# Side-chain changes in a minibinder against a CheW-like protein

The target is a CheW-like domain-containing protein from a Gammaproteobacteria bacterium. Its site combines a nonpolar patch, formed largely by strands, with loops that carry polar and charged side chains.

Target sequence: MIDNPMAVRCMLLPLSSINLLVPNSTVAEIVGYSSPKPLAGCSEWFPGVVLWRDVYVPVVKVEEMCAVATAPVSARSRFAILYNPNKDDDLPYLGIHIQDIPRAYLAEVQNMESGSDDGLSRYLLSRVDEDQHSRFIPNLDTIIADLKLEYSPDKLNRLGN

Starting binder, 90 residues: MSELSKAVERLLLAGLKVVALRETGIVLRNSRDLAAFLKKMKGEGPEALNRLRRILMKALPPENVSEEMSEEDPKEEIREAARMFEELYR

Modelled complex:
């Protein structure tokens, strides 16, 4: 067998100041923006839930979590609906607010290097391709852990009724 | 020391965690969970392994991924991904 290069097919999710790099398998769907329904007592980085495939999905603003510059919602804004990689019947999905159409990215072993982890927000795991400065692998576990401090399905019962 | 960058390892692990949970119900948290996942996929036969391969290779959202489906042995691609995971995660 000839050696095939090791690569992971990914999606580059454009935010306003940074870009997030996630494996394709973690993305359930890219959908157009709709105004989230706010939930009581939630942080600004958690604007609320959106209806997707007949379920409410909590959505987050990762740039606000990281305390970096953000841009307002625009006509190009979208949500990336991701699978929760950990089993959680109360939170099977989350949405990330993104500012444009994602791009395909092939993460190749030979051509990809991690940047320094120093100074990264706790919501980011790795800087990717140092000369870009703006690509990061998100720390989904930490993002989800903090989201679960503010979100539970009980809050959905107060939305529609 | 592995030649695989930490960034590729993190991406592969994230992708495998979702696939394992969705296709087998196994949460991949450590090397023991990965071993259980590989045993389950091996025991379910070639169709389960081929489905996992299709998800990993076709996780791109574009509609033109059908050219990437190969007639290769799907067990080999799954073993390769699992080998990378075990080498880096242990």
């Amino acid at each position: 067998m000839i050696d095939n290069p090791m690569a992971v097919r990914c999606m580059l999710l454009p935010l306003s100041s940074i870009n997030l790099l996630v494996p394709n398998s973690t993305v359930a769907e890219i959908v157009g923006y709709s105004s989230p329904k706010p939930l009581a007592g939630c942080s600004e980085w958690f604007p609320g839930v959106v209806l997707w495939r007949d379920v409410y999905v909590p959505v987050v603003k990762v740039e606000e979590m990281c305390a970096v510059a953000t841009a307002p919602v625009s006509a190009r804004s979208r949500f990336a609906i991701l699978y929760n990689p950990n089993k959680d019947d109360d939170l099977p999905y989350l949405g990330i607010h993104i500012q444009d159409i994602p791009r395909a990215y092939l993460a190749e072993v030979q051509n990809m290097e991690s940047g320094s982890d120093d100074g990264l927000s706790r919501y980011l795991l790795s800087r990717v391709d140092e000369d870009q400065h703006s690509r990061f692998i998100p720390n989904l576990d930490t993002i989800i852990a903090d989201l679960k401090l503010e979100y539970s399905p009980d809050k959905l019962n107060r939305l529609g009724n | 020391m592995s030649e695989l960058s930490k960034a590729v390892e993190r991406l592969l692990l994230a992708g495998l965690k979702v696939v394992a949970l969705r296709e087998t119900g196994i949460v991949l948290r450590n090397s023991r969970d990965l071993a259980a996942f590989l045993k389950k996929m091996k025991g379910e036969g070639p169709e389960a392994l081929n489905r996992l391969r299709r998800i990993l290779m076709k996780a791109l959202p574009p509609e033109n991924v059908s050219e990437e489906m190969s007639e290769e042995d799907p067990k080999e691609e799954i073993r390769e991904a699992a080998r990378m995971f075990e080498e880096l995660y242990r």

None of these binders has been made or tested, so all structures and binding effects are predictions. Target residues are labelled as such; all others belong to the binder.

## 1. S5A/A14R/L21M

In the binder's first helix, S5 grazes target M112 and S114, A14 rests on target P23, and L21 lies against target N86 and K87. Applied to the starting design, S5A/A14R/L21M is predicted to disfavor binding.

R14 forms a salt bridge with target D141, but the binder shifts and R10 loses target L125. A long, charged side chain may fit poorly at position 14, though its effect is not isolated.

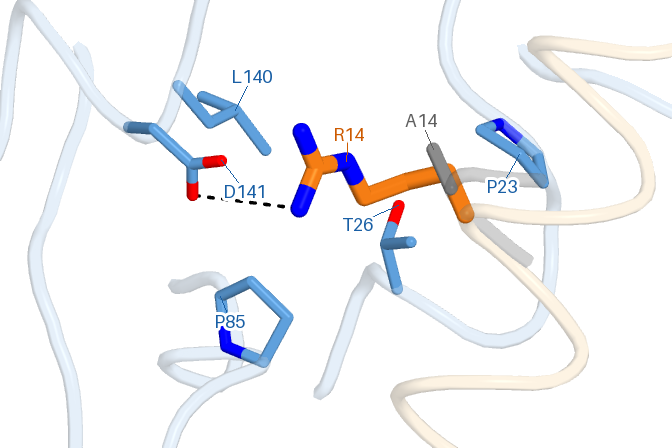
A14R is shown with target P23, T26, P85, L140 and D141, with the old side chain gray, the new one orange and target residues blue. Only one of the repeated predictions is pictured each time, with dashes for its possible hydrogen bonds; the text goes by what most predictions agree on, which may be fewer bonds.

## 2. R22M/L60D/P61F

R22 leans on target Y83 and hydrogen-bonds to it, while loop residues L60 and P61 make no lasting target contact. The variant's modelled grip on the target loosens.

The binder shifts, F61 only brushes the target, and M22 keeps the packing without the hydrogen bond. Losing the arginine may contribute.

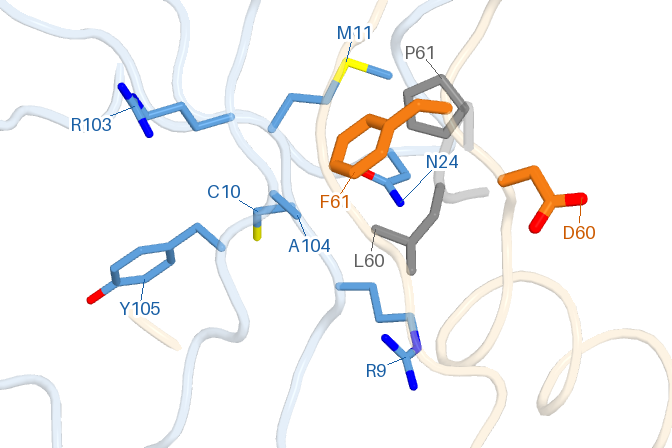
P61F and L60D are shown with target R9, N24, A104 and their neighbors.

## 3. V18M/L21N/L60W

V18 sits among target T26, Y83 and P85, L21 meets target N86 and K87, and L60 has no stable partner. Predicted recognition of the target is far poorer than in the best design so far.

The binder cannot be placed reliably, so its new contacts are unknown. Reshaping one nonpolar contact and making its neighbor polar plausibly unseats the helix.

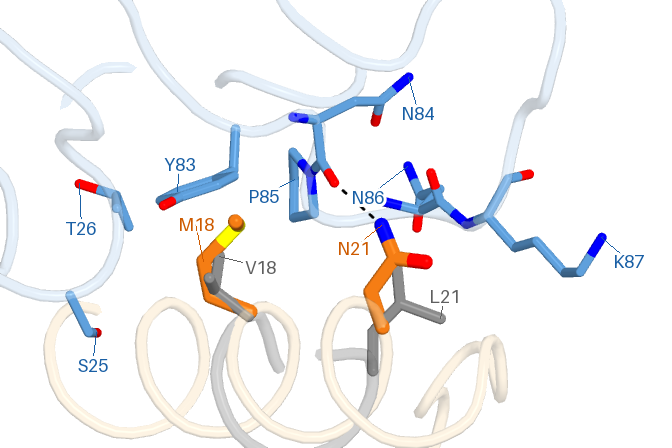
V18M and L21N are shown with target T26, Y83, P85, N86 and K87.

## 4. K6E/L60I/E68Y

K6 skims target S114, and neither L60 nor E68 holds the target. If the binder undergoes K6E/L60I/E68Y, the complex is expected to form less readily.

I60 lightly touches target A7 and R9, while E6 and Y68 find no partner. K17 gains a hydrogen bond to target N86 but loses its salt bridge to target D141, possibly a poor exchange.

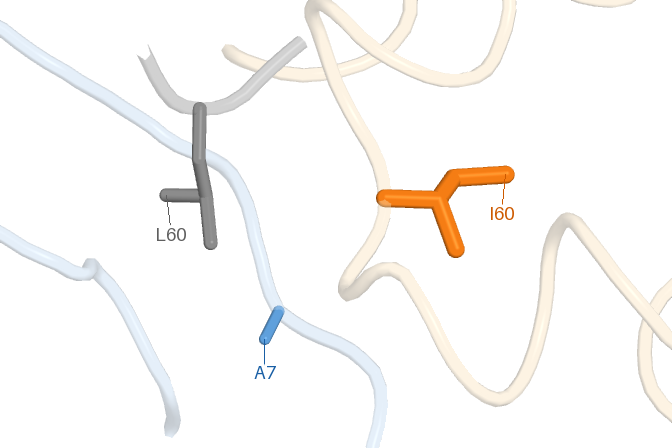
L60I is shown beside target A7, with the old binder laid onto the new pose.

## 5. K17V/A59S

K17 lies along target P85 and pairs with target D141; A59, in the third helix, lacks a lasting contact. K17V/A59S greatly weakens the predicted interaction.

No dependable arrangement of the complex emerges. Valine is short and uncharged, so loss of the salt bridge is a likely cause, although A59S may contribute.

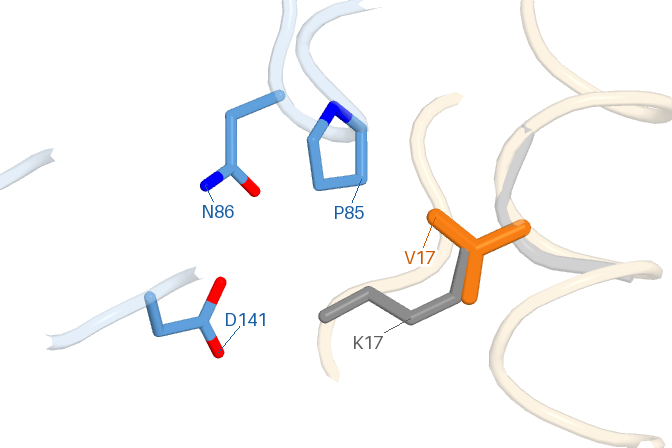
K17V is shown with target P85, N86 and D141.

## 6. K17R/L34A

K17 contacts target P85 and D141, whereas L34, in the second helix, has no target partner. In predicted binding, K17R/L34A outperforms the starting design and becomes the best design so far.

R17 keeps both contacts and adds a hydrogen bond to target N86. The binder shifts, and E77 pairs with target R9. Arginine's broad charged group probably serves two polar partners well, but L34A may share the credit.

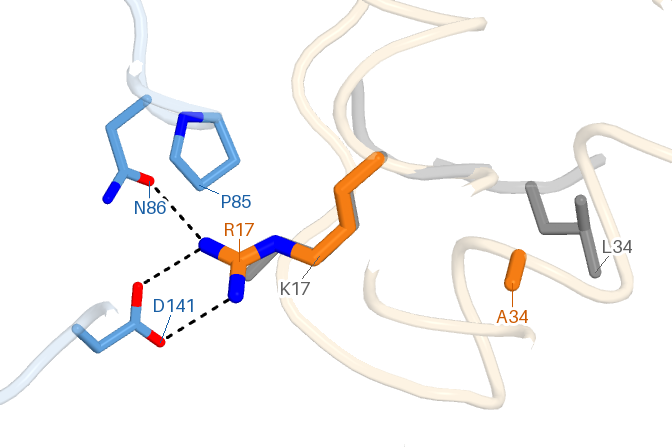
K17R and L34A are shown with target P85, N86 and D141.

## 7. L4A/A59I

L4, early in the first helix, covers target V109, M112 and E113, while A59 remains unengaged. Applied to the best design so far, L4A/A59I favors binding in the model and is carried forward.

A4 retains target V109 and M112. The binder shifts again, E77 loses its salt bridge, and I59 forms a backbone-to-backbone hydrogen bond with target R9. Isoleucine may help indirectly, by positioning the main chain against this target strand.

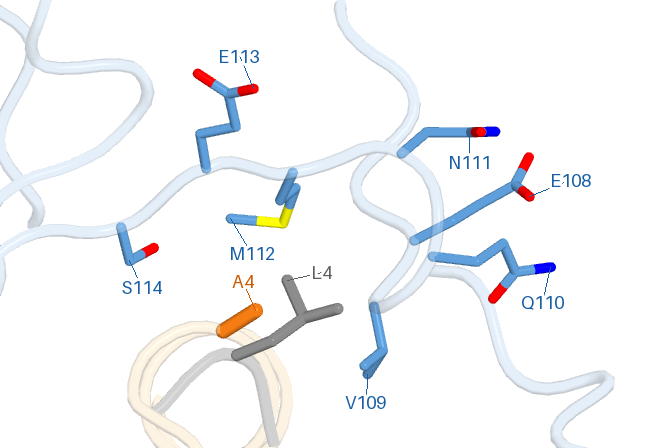
L4A is shown with target residues E108 through S114.

## 8. A4L/E9M/E77F

A4 touches target V109 and M112; E9 in the first helix and E77 in the fifth have no stable target contact. The variant's computed grip tightens, and all three mutations are kept.

The restored L4 also reaches target E113 and S114, while M9, F77 and V8 gather on target M6. Replacing two charged side chains with nonpolar ones plausibly gives that methionine a better hydrophobic cover.

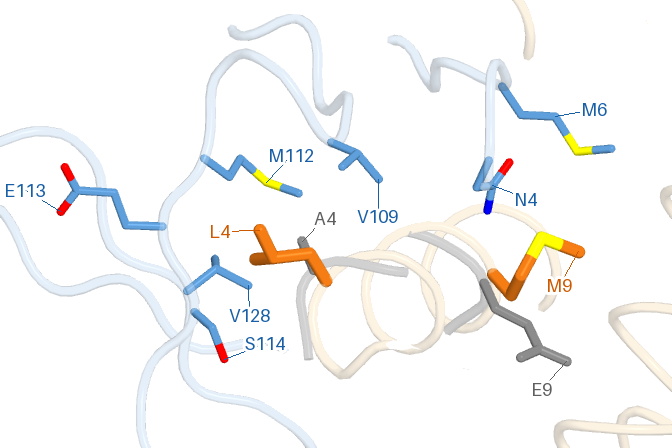
A4L and E9M are shown with target N4, M6, V109, M112, E113 and S114.

## 9. L4P/R10K/K42I

L4 spans target V109 and M112 through S114. R10 rests on target L125 and hydrogen-bonds to target S126, and K42, in the second helix, is unengaged. Predicted recognition improves, making this candidate the best design so far.

P4 keeps target V109 and S114, K10 preserves both of the arginine's contacts, and I42 finds no partner. Proline is often tolerated near a helix start, but the contacts do not clearly explain the gain.

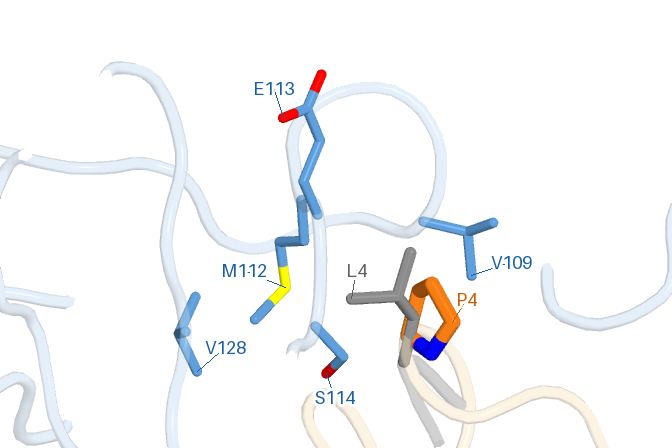
L4P is shown with target V109, M112, E113, S114 and V128.

## 10. L60V/E68F

L60 now brushes target M6, A7 and R9, while E68, in the fourth helix, holds nothing on the target. With L60V/E68F, the complex is expected to form about as readily, and the mutations are not kept.

V60 remains marginal, and F68 settles on target P5. That added nonpolar contact appears to bring little net benefit.

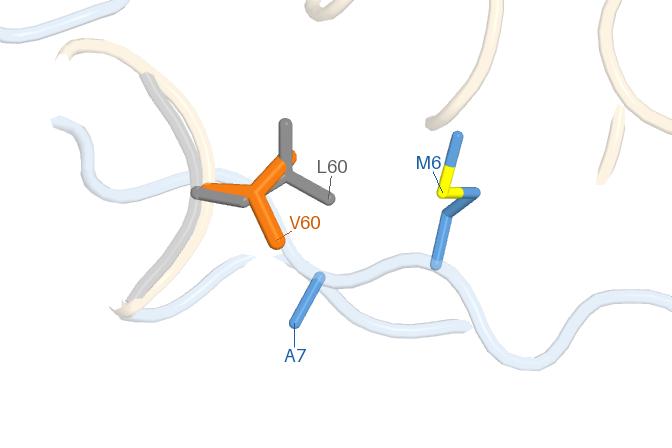
L60V is shown with target M6 and A7.

## 11. G15H/L21I

G15 lies just within reach of target P23, S25 and T26, and L21 presses on target P85 and K87. G15H/L21I weakens the modelled interaction.

H15 hydrogen-bonds to target S25, but I21 makes only glancing contact, V18 loses target P85 and R22 loses target Y83. Either added bulk at 15 or branching near the backbone at 21 may disturb this stretch of helix.

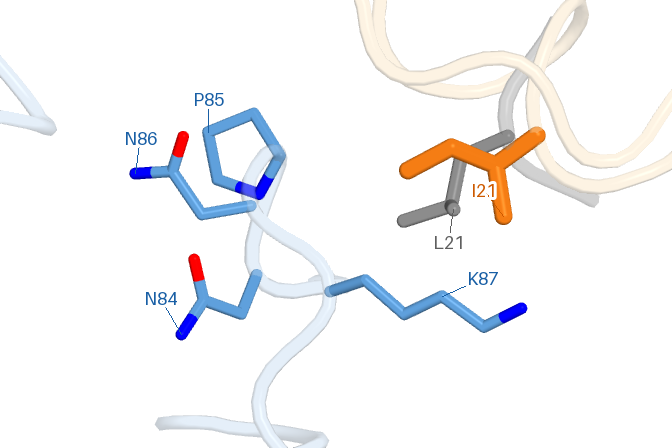
L21I is shown with target N84, P85, N86 and K87.

## 12. R22M/N64R/E68V

R22 rests on target Y83; in the fourth helix, N64 grazes target A7 and E68 is unengaged. This variant's predicted binding falls far short of the best design so far.

M22 still meets target Y83, R64 forms a salt bridge with target E108, and V68 reaches target P5. However, P4, S5 and K10 each lose a contact, suggesting that the new interactions come at the first helix's expense.

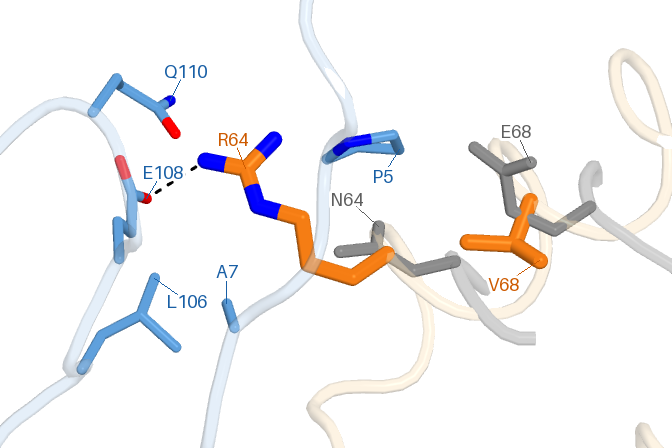
N64R and E68V are shown with target P5, A7, L106, E108 and Q110.

## 13. K10R/A14I

K10 contacts target L125 and S126, and A14 sits on target P23. Applied to the best design so far, K10R/A14I is roughly neutral for predicted binding and is not retained.

R10 trades packing against target L125 for a salt bridge to target D117, and I14 adds target T26. Position 14 seems to have room for a larger nonpolar group, although the two effects could cancel.

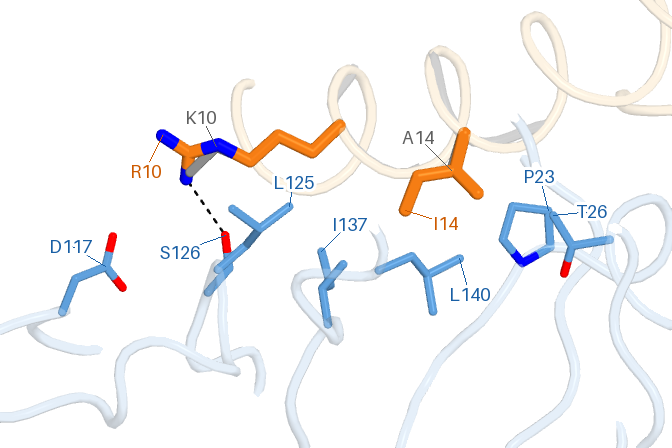
K10R and A14I are shown with target P23, T26, D117, L125 and S126.

## 14. A7Y/K58N/L60Y

A7 lightly touches target M112, S114, V128 and I137. K58 makes a backbone hydrogen bond with target R9, and L60 skims target M6, A7 and R9. The variant's predicted grip loosens sharply.

Y7 and Y60 both hydrogen-bond to the target backbone, but N58 lacks the bond to target R9, and K10 slips off target L125. These losses, or strain from fitting two large rings, may outweigh the additions.

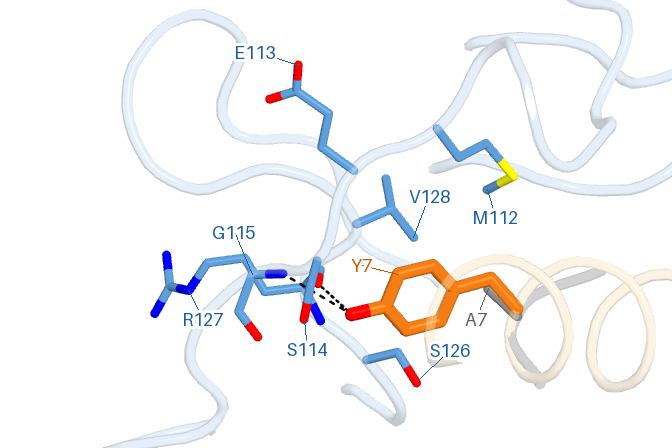
A7Y is shown with target M112, S114, G115, S126, R127 and V128.

## 15. K10R/R22N/I59Y

K10 engages target L125 and S126, R22 leans on target Y83, and I59 pairs with the backbone of target R9. Computed recognition is poorer than in the best design so far.

R10 pairs with target D117, and N22 still touches target Y83. Y59 keeps its backbone bond and adds target V8 and S25, but K58 loses its bond to target R9. Since K10R also appears in a neutral candidate, R22N or I59Y is the likelier cause.

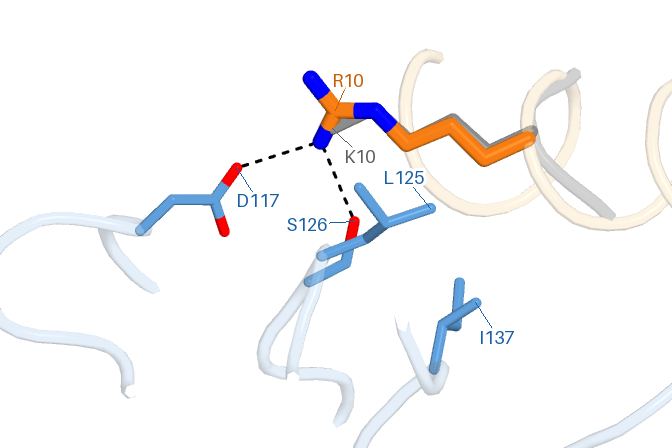
K10R is shown with target D117, L125, S126 and I137.

## The resulting design

Candidate 9 is the best overall and is predicted to bind far better than the start, with a confidently modelled interface. It carries L4P/E9M/R10K/K17R/L34A/K42I/A59I/E77F.

Final sequence: MSEPSKAVMKLLLAGLRVVALRETGIVLRNSRDAAAFLKKMIGEGPEALNRLRRILMKILPPENVSEEMSEEDPKEFIREAARMFEELYR

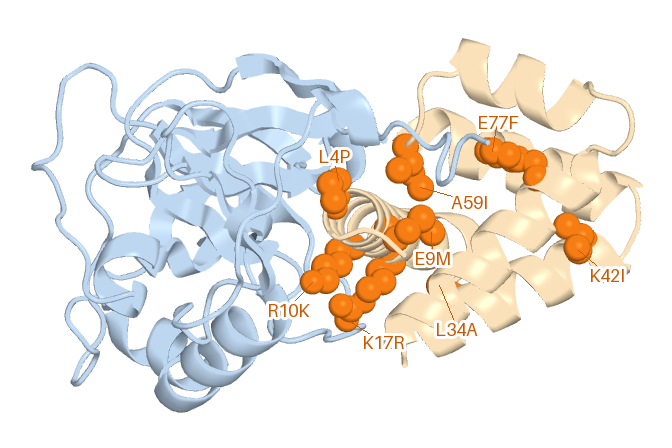
The final complex is shown with the target pale blue, the binder pale orange and the side chains that differ from the start as orange spheres.

## What this target wants from a binder

The predictions favor an interface carried by the first helix, although the grouped mutations leave individual preferences inferred. Nonpolar side chains form its center: L11 on the patch around target V8, L21, P23 and I137, A14 on target P23, and V18 and L21 around target P85. Beside them, the models favor a long cation at 17 for target D141, lysine or arginine at 10 near target S126, and arginine at 22 against target Y83. Position 4 appears tolerant, accepting leucine, alanine or proline.

Further predicted support comes from nonpolar residues around target M6, including F77, and from backbone hydrogen bonds between binder positions 57–59 and target R9.

The predictions disfavor candidates that remove the charge at 17, replace V18, L21 or R22, or put bulky rings at 7 or 15. They also weigh against gaining a salt bridge or hydrogen bond at the cost of the first helix's existing contacts.